# A minibinder against a DUF3168 domain-containing protein

The starting design was a 94-residue minibinder that set three helices and a long loop against a DUF3168 domain-containing protein from Hyphomicrobiales. All structures and binding outcomes here were computed, not measured.

Target sequence: MRTQGRRSMLEPTLALQTAIRTAVVNAPGVMALLEDDPSRVRAGSTKPDKTPAIIMSDGNTALHGHDYTSQRTAWVYLDLHIWTLDAGEDAAKEIAGAVTAALDKPMRIEGGECDHFRITASRFPRDPTPGYGHGVLSVEALIRWIV

Starting design: SDEEKDWEEYQKELNDLMNELLDEIDKIVKKYKNKEISDEELIKKVNELFKEAQEKHKEILKKFEEKGVYFEEMGEFERGGTGIQARMILNQAQ

Co-folded model of the target and the binder:
């Protein structure tokens, strides 16, 4: 008969990216470093046309959902890529610090719960293209929702 | 591989969906800051955007399903949005 207690949620990666972006674009410390332009925080996979920018990767999203009766879970792994031009690696580090501070709080997502959220690593790879600074913040989260 | 290409196409569709959602949220926040819409209208419009994004995600899944490509089910289950993100967006726009 009747299916009990069904819920809907954005795809776990989309839900997490939305929450991350909300936190980041509403942090004055980050926005001051992004020319007060929230459109500089985007989803994608490659260098942006506009710098400075923060790109939320399309990396390894939603690796696993565990199906109990009514709960689903997914681990989401993604990277936040920071791209700068002319200001170099120091600017990327400054933005990474501001982003880390903006995300140092409980993560609230739409349509479910974020039971775990952590920036697990930061690194600043050298880019072969002259003038670019590049930062990478690795993120992992555990997303749970009711179906 | 065909599976890798399908996954990459799916990820691209998700990125496009996300960026569209973010653009629409930004338009709503701009209207709110310009005093063109109320607190309640911002909440309502943002919640509508999240619901629309969910429906677009279902459409993306159906497109791949019609090709015989199935991803792990994320749930097509009904629930009104919690409104948490909309309230956070409102509070931060004030």

Binder helix 1 lay across target L14, T18 and A43 and formed salt bridges with R21 and R42. Helix 2 reached target L10 and E11, the loop met S8 and W145, and helix 3 sat against R108, E110, T22 and N26. Each candidate altered the binder and was compared with the working design, the best one up to that point.

## R79P

Loop residue R79 hydrogen-bonded to target S8 through its backbone. With proline there, the candidate was predicted to bind better and became the working design. The bond survived, and binder H57 gained contact with target L14. Proline restricts the backbone and may have steadied the loop.

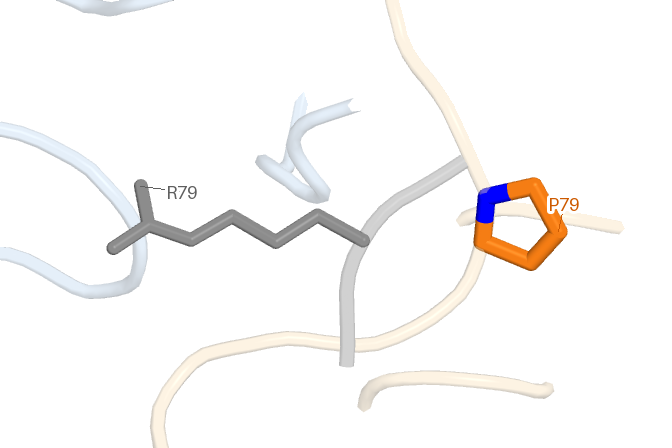
R79P, with the old binder laid onto the new pose and no target residue near enough to draw; close-ups show old side chains gray, new ones orange and target residues blue. Throughout, dashed lines are the polar contacts of just the one model drawn; the text counts only contacts that most of the models share.

## Q11E

Q11 in helix 1 rested against target D58. The glutamate version was predicted to bind better and was kept. The contacts did not explain this: binder E11 put a like charge against D58, binder N15 lost a hydrogen bond to D58, and binder H57 left target L14.

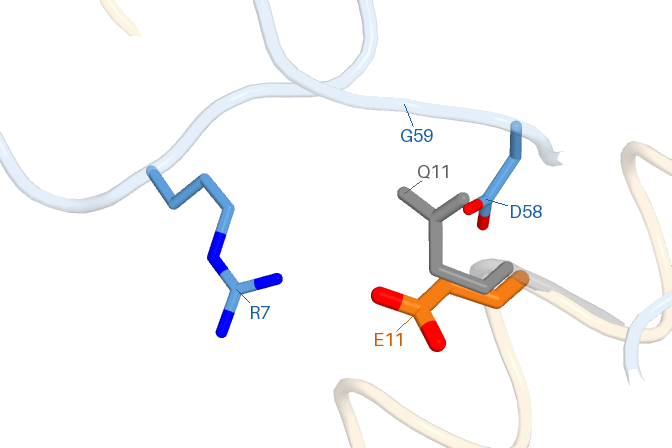
Q11E beside target R7, D58 and G59.

## E11K+L14I

In helix 1, E11 lay against target D58, while L14 had no consistent partner at this stage. The pair of substitutions was predicted to bind far worse and was dropped. No reliable pose emerged, so it was unclear whether the charge reversal or the branched isoleucine was responsible.

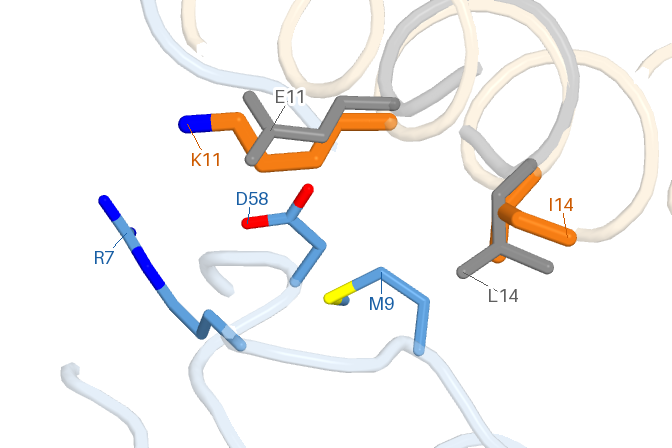
E11K+L14I laid onto the earlier pose, with target R7, M9 and D58.

## M74F

Loop residue M74 touched target L63 and W145, with a backbone hydrogen bond to the latter. The candidate was predicted to bind worse, so methionine stayed. Phenylalanine kept those contacts and added target E11 and P12. Despite the extra contact, its rigid ring may have fitted less comfortably than a flexible chain.

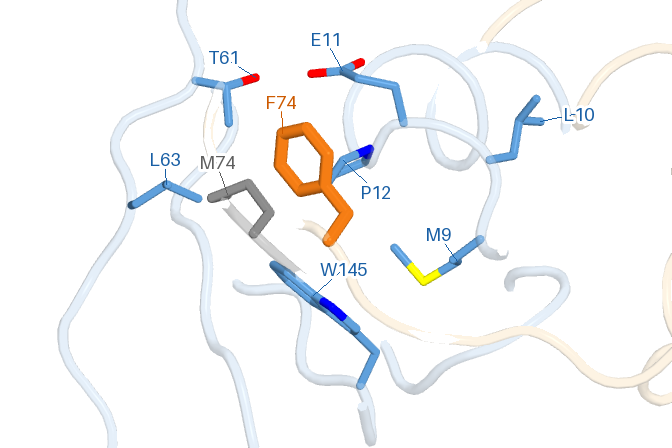
M74F among target E11, P12, L63 and W145.

## F77E+M88I

Loop residue F77 nestled among target E11, P12, A15, G111, I143 and W145, and M88 in helix 3 leaned on target R108. This candidate was predicted to bind better, and both substitutions were carried forward. In a shifted pose, E77 met target R7, I88 stayed on R108, and binder L14 and H57 reached target L14. Glutamate may have suited the arginine-rich target loop, but neither substitution was tested alone.

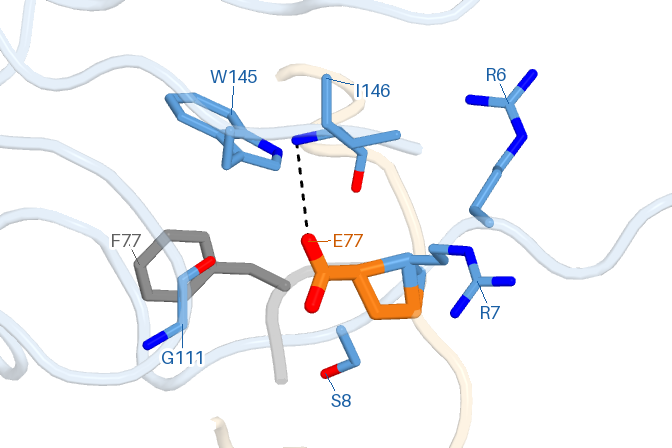
F77E with the old binder laid onto the new pose, near target R6, R7, S8 and W145.

## E11Q+Q92A

Binder E11 sat near the like charge of target D58, and Q92 in helix 3 hydrogen-bonded to target N26. Predicted to bind better, this candidate became the working design. The restored Q11 lay against D58, and A92 touched N26 without the hydrogen bond. Charge relief was a doubtful explanation, since Q11E alone had helped earlier; the gain could have come from alanine or depended on the intervening substitutions.

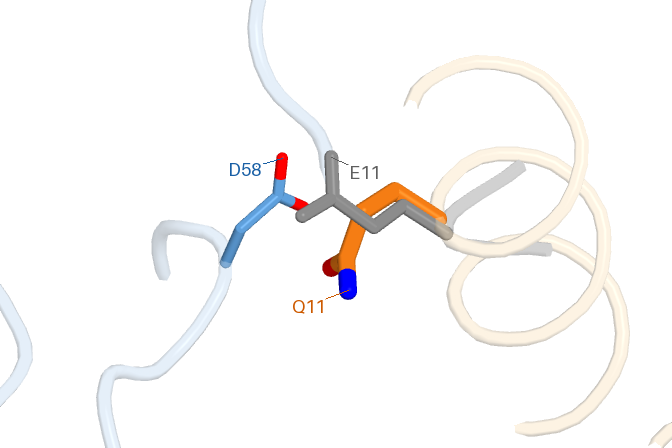
E11Q next to target D58.

## I84D

At the start of helix 3, I84 contacted target R108 and E110 and made a backbone hydrogen bond to E110. With aspartate, the design was predicted to bind worse, and isoleucine was retained. D84 held the backbone bond but lost the packing, suggesting that a nonpolar side chain was useful against the carbon-rich stems of those charged residues.

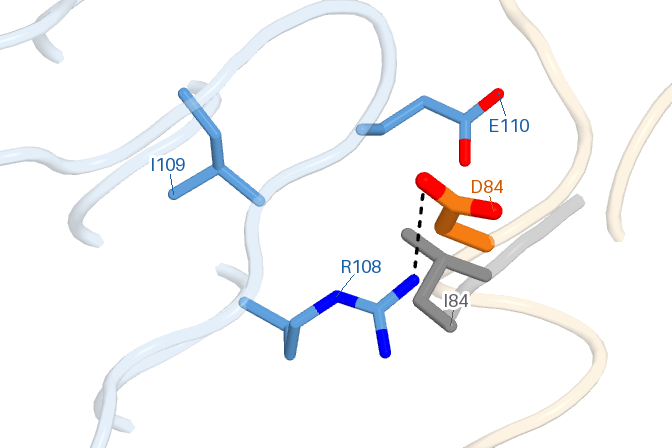
I84D beside target R108, I109 and E110.

## N19D+D23R

In helix 1, N19 touched target R42 and hydrogen-bonded to the backbone of target A43, while D23 formed a salt bridge with R42. The candidate was predicted to bind far worse and was set aside. It could not be placed with confidence. Aspartate lacks asparagine's hydrogen-bond donor, and arginine would face a like charge, so either could have contributed.

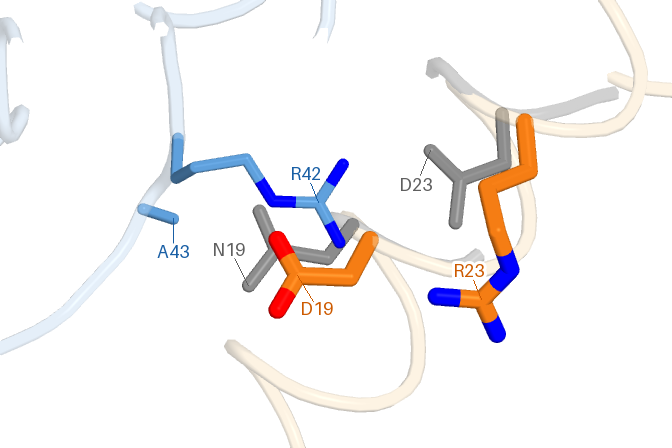
N19D+D23R laid onto the earlier pose, with target R42 and A43.

## N19Y+Q85E

Binder N19 bonded to the target backbone at A43. Q85 in helix 3 lay against target T18 and A19 and hydrogen-bonded to T22, the R108 backbone and E110. Replacing both gave a design predicted to bind far worse, and neither substitution was kept. There was no dependable pose. Tyrosine may have been too bulky, or glutamate may have failed to replace the amide's hydrogen bonds.

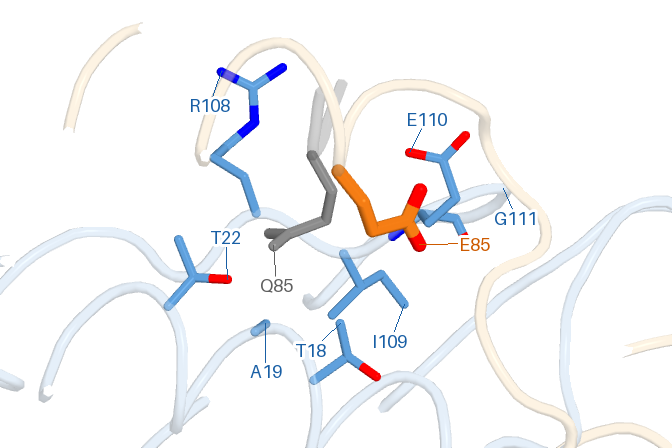
Q85E laid onto the earlier pose, among target T18, A19, T22, R108 and E110.

## Q11E+F50L

Binder Q11 touched target D58, and F50 in helix 2 covered target L10 and T18. The combination was predicted to bind far worse and was discarded. The pose moved, binder E11 had no lasting contact, and L50 only grazed target L14. Losing the aromatic ring was the likelier cause, given that Q11E had helped before, though in a different background.

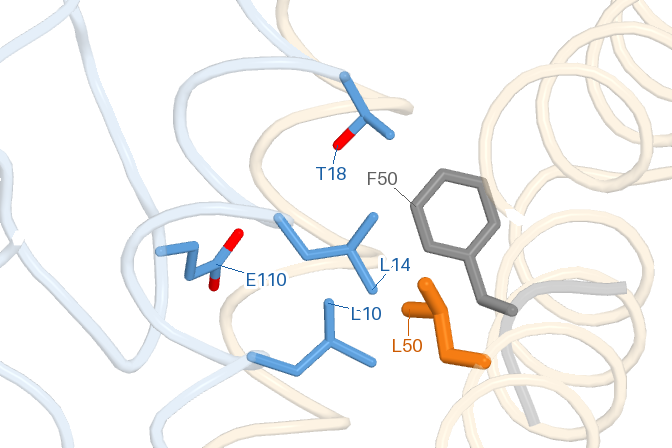
F50L near target L10, L14, T18 and E110.

## G80W

Loop residue G80 only brushed target S8. The tryptophan candidate was predicted to bind far worse, so glycine remained. No trustworthy pose was found. The loop may have needed glycine's backbone freedom or lacked room for a large ring.

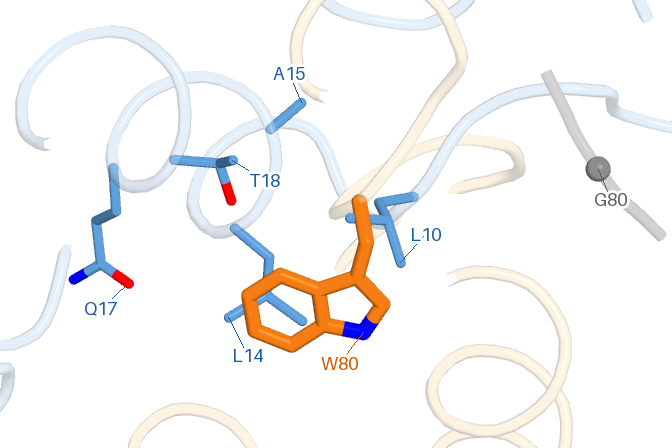
G80W laid onto the earlier pose, with target L10, L14, A15, Q17 and T18.

## Q54R+T82L

Q54 in helix 2 hydrogen-bonded to the backbone of target M9, and loop residue T82 bonded through its own backbone to target E110. This candidate was predicted to bind far worse and went no further. The binder shifted, and neither new residue held a steady contact. Losing either bond could have loosened the fit.

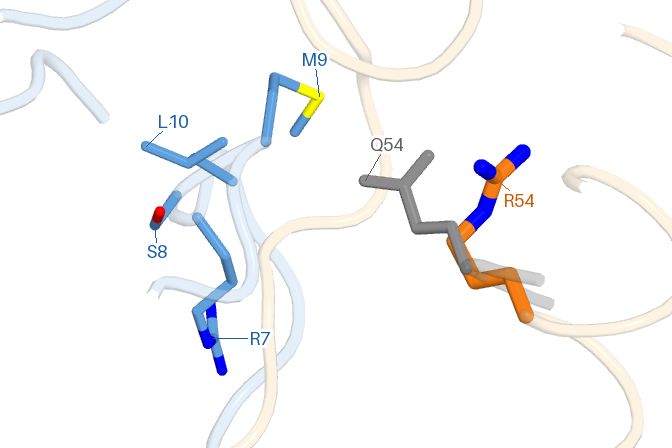
Q54R beside target R7, S8, M9 and L10.

## Q54N+G81Y

Binder Q54 bonded to the target backbone at M9, while loop residue G81 skimmed target S8 and E110. The result was predicted to bind far worse, leaving the working design unchanged. In an altered pose, N54 still bonded to M9, and Y81 lightly touched target E110 and G111. The surviving bond pointed tentatively to the loss of glycine as the cause.

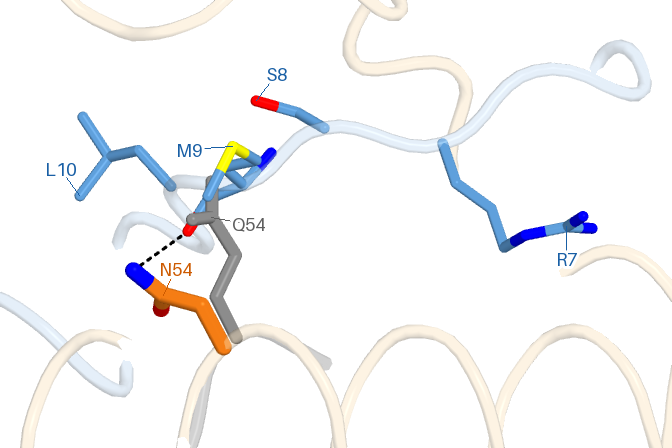
Q54N beside target R7, S8, M9 and L10.

## D26Q

D26 in helix 1 formed a salt bridge with target R21 and rested on P38. With glutamine, the binder was predicted to bind far worse, so aspartate stayed. The candidate had no reliable placement, plausibly because a neutral amide could not replace the charge pairing.

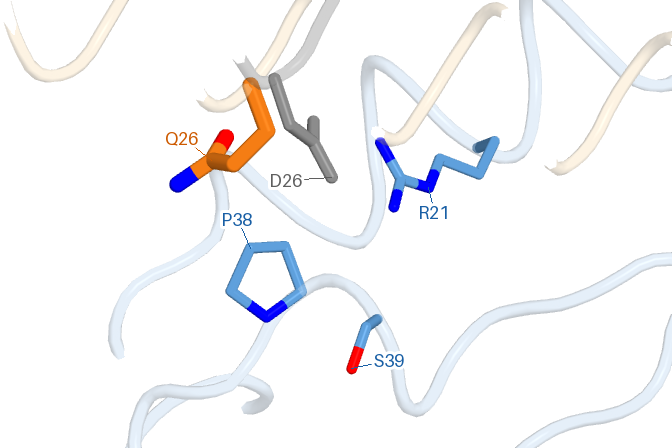
D26Q laid onto the earlier pose, with target R21, P38 and S39.

## L22D

L22 in helix 1 lay against target R21. The aspartate candidate was predicted to bind far worse and was dropped. Its pose was uncertain. Although an acid can pair with arginine, this position probably needed leucine's nonpolar bulk.

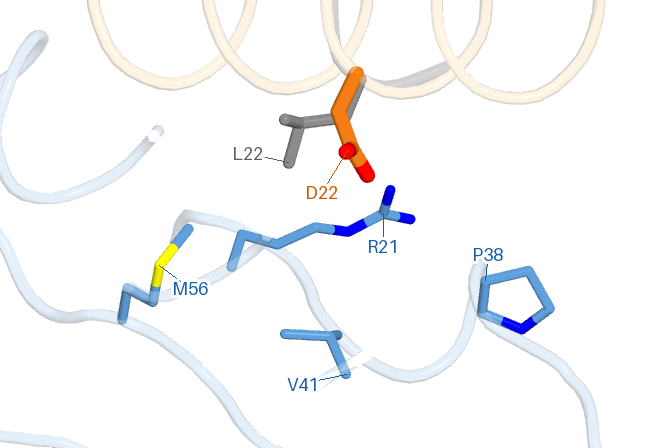
L22D laid onto the earlier pose, among target R21, P38, V41 and M56.

## Q54R+A92L

Binder Q54 bonded to the backbone of target M9, and binder A92 touched target N26. Predicted to bind far worse, this pair was not adopted. R54 formed a salt bridge with target E11 and L92 stayed on N26, but the pose shifted and binder H57 lost target L14. Either larger side chain may have unsettled the fit.

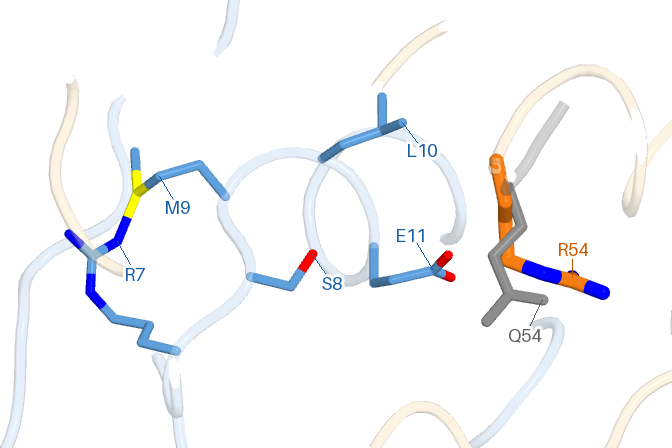
Q54R near target S8, M9, L10 and E11.

## D26Y+G81I

Binder D26 paired with target R21, and loop residue G81 made faint contact with target S8 and E110. The candidate was predicted to bind far worse and was rejected. No convincing pose emerged. Losing the salt bridge might have sufficed, as D26Q suggested, and isoleucine may also have strained the loop.

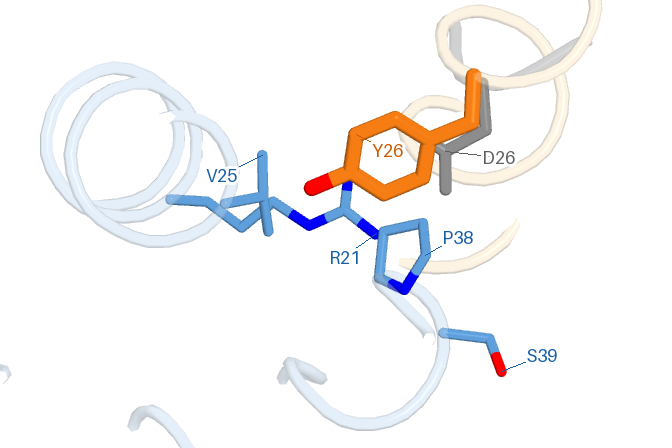
D26Y laid onto the earlier pose, with target R21, V25, P38 and S39.

## F77E+R79P+M88I+Q92A

The best design overall carried these four substitutions, with position 11 back at glutamine. It was predicted to bind far better than the start, and its interface was modelled with confidence.

Final design: SDEEKDWEEYQKELNDLMNELLDEIDKIVKKYKNKEISDEELIKKVNELFKEAQEKHKEILKKFEEKGVYFEEMGEEEPGGTGIQARIILNAAQ

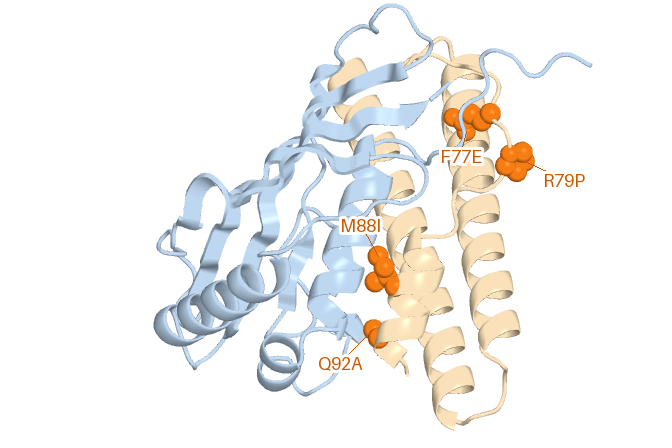
The final complex, with the target pale blue, the binder pale orange and side chains that differ from the start as orange spheres.

## What the target wants from a binder

The predictions favored a helix 1 that met the target's arginines with both charge and nonpolar bulk. The clearest evidence was for acidic D26 and hydrophobic L22 at target R21. Paired substitutions also supported an acid at binder position 23 facing target R42, and an amide at 19 for the A43 backbone.

Elsewhere, the predictions favored nonpolar I84 against target R108 and E110. Less directly, they supported aromatic F50 over target L10 and T18, and glutamines at binder positions 54 and 85 for hydrogen bonds to the target backbone. The binder's loop did best with proline at 79 and glycines at 80 and 81, while E77, I88 and A92 were supported only in combination.

The substitutions to avoid were those that put bulk at the loop glycines or a ring at 74, placed acids at 22 or 84, or removed the helix 1 salt bridges. Extra contacts, even a new salt bridge, did not guarantee better predicted binding.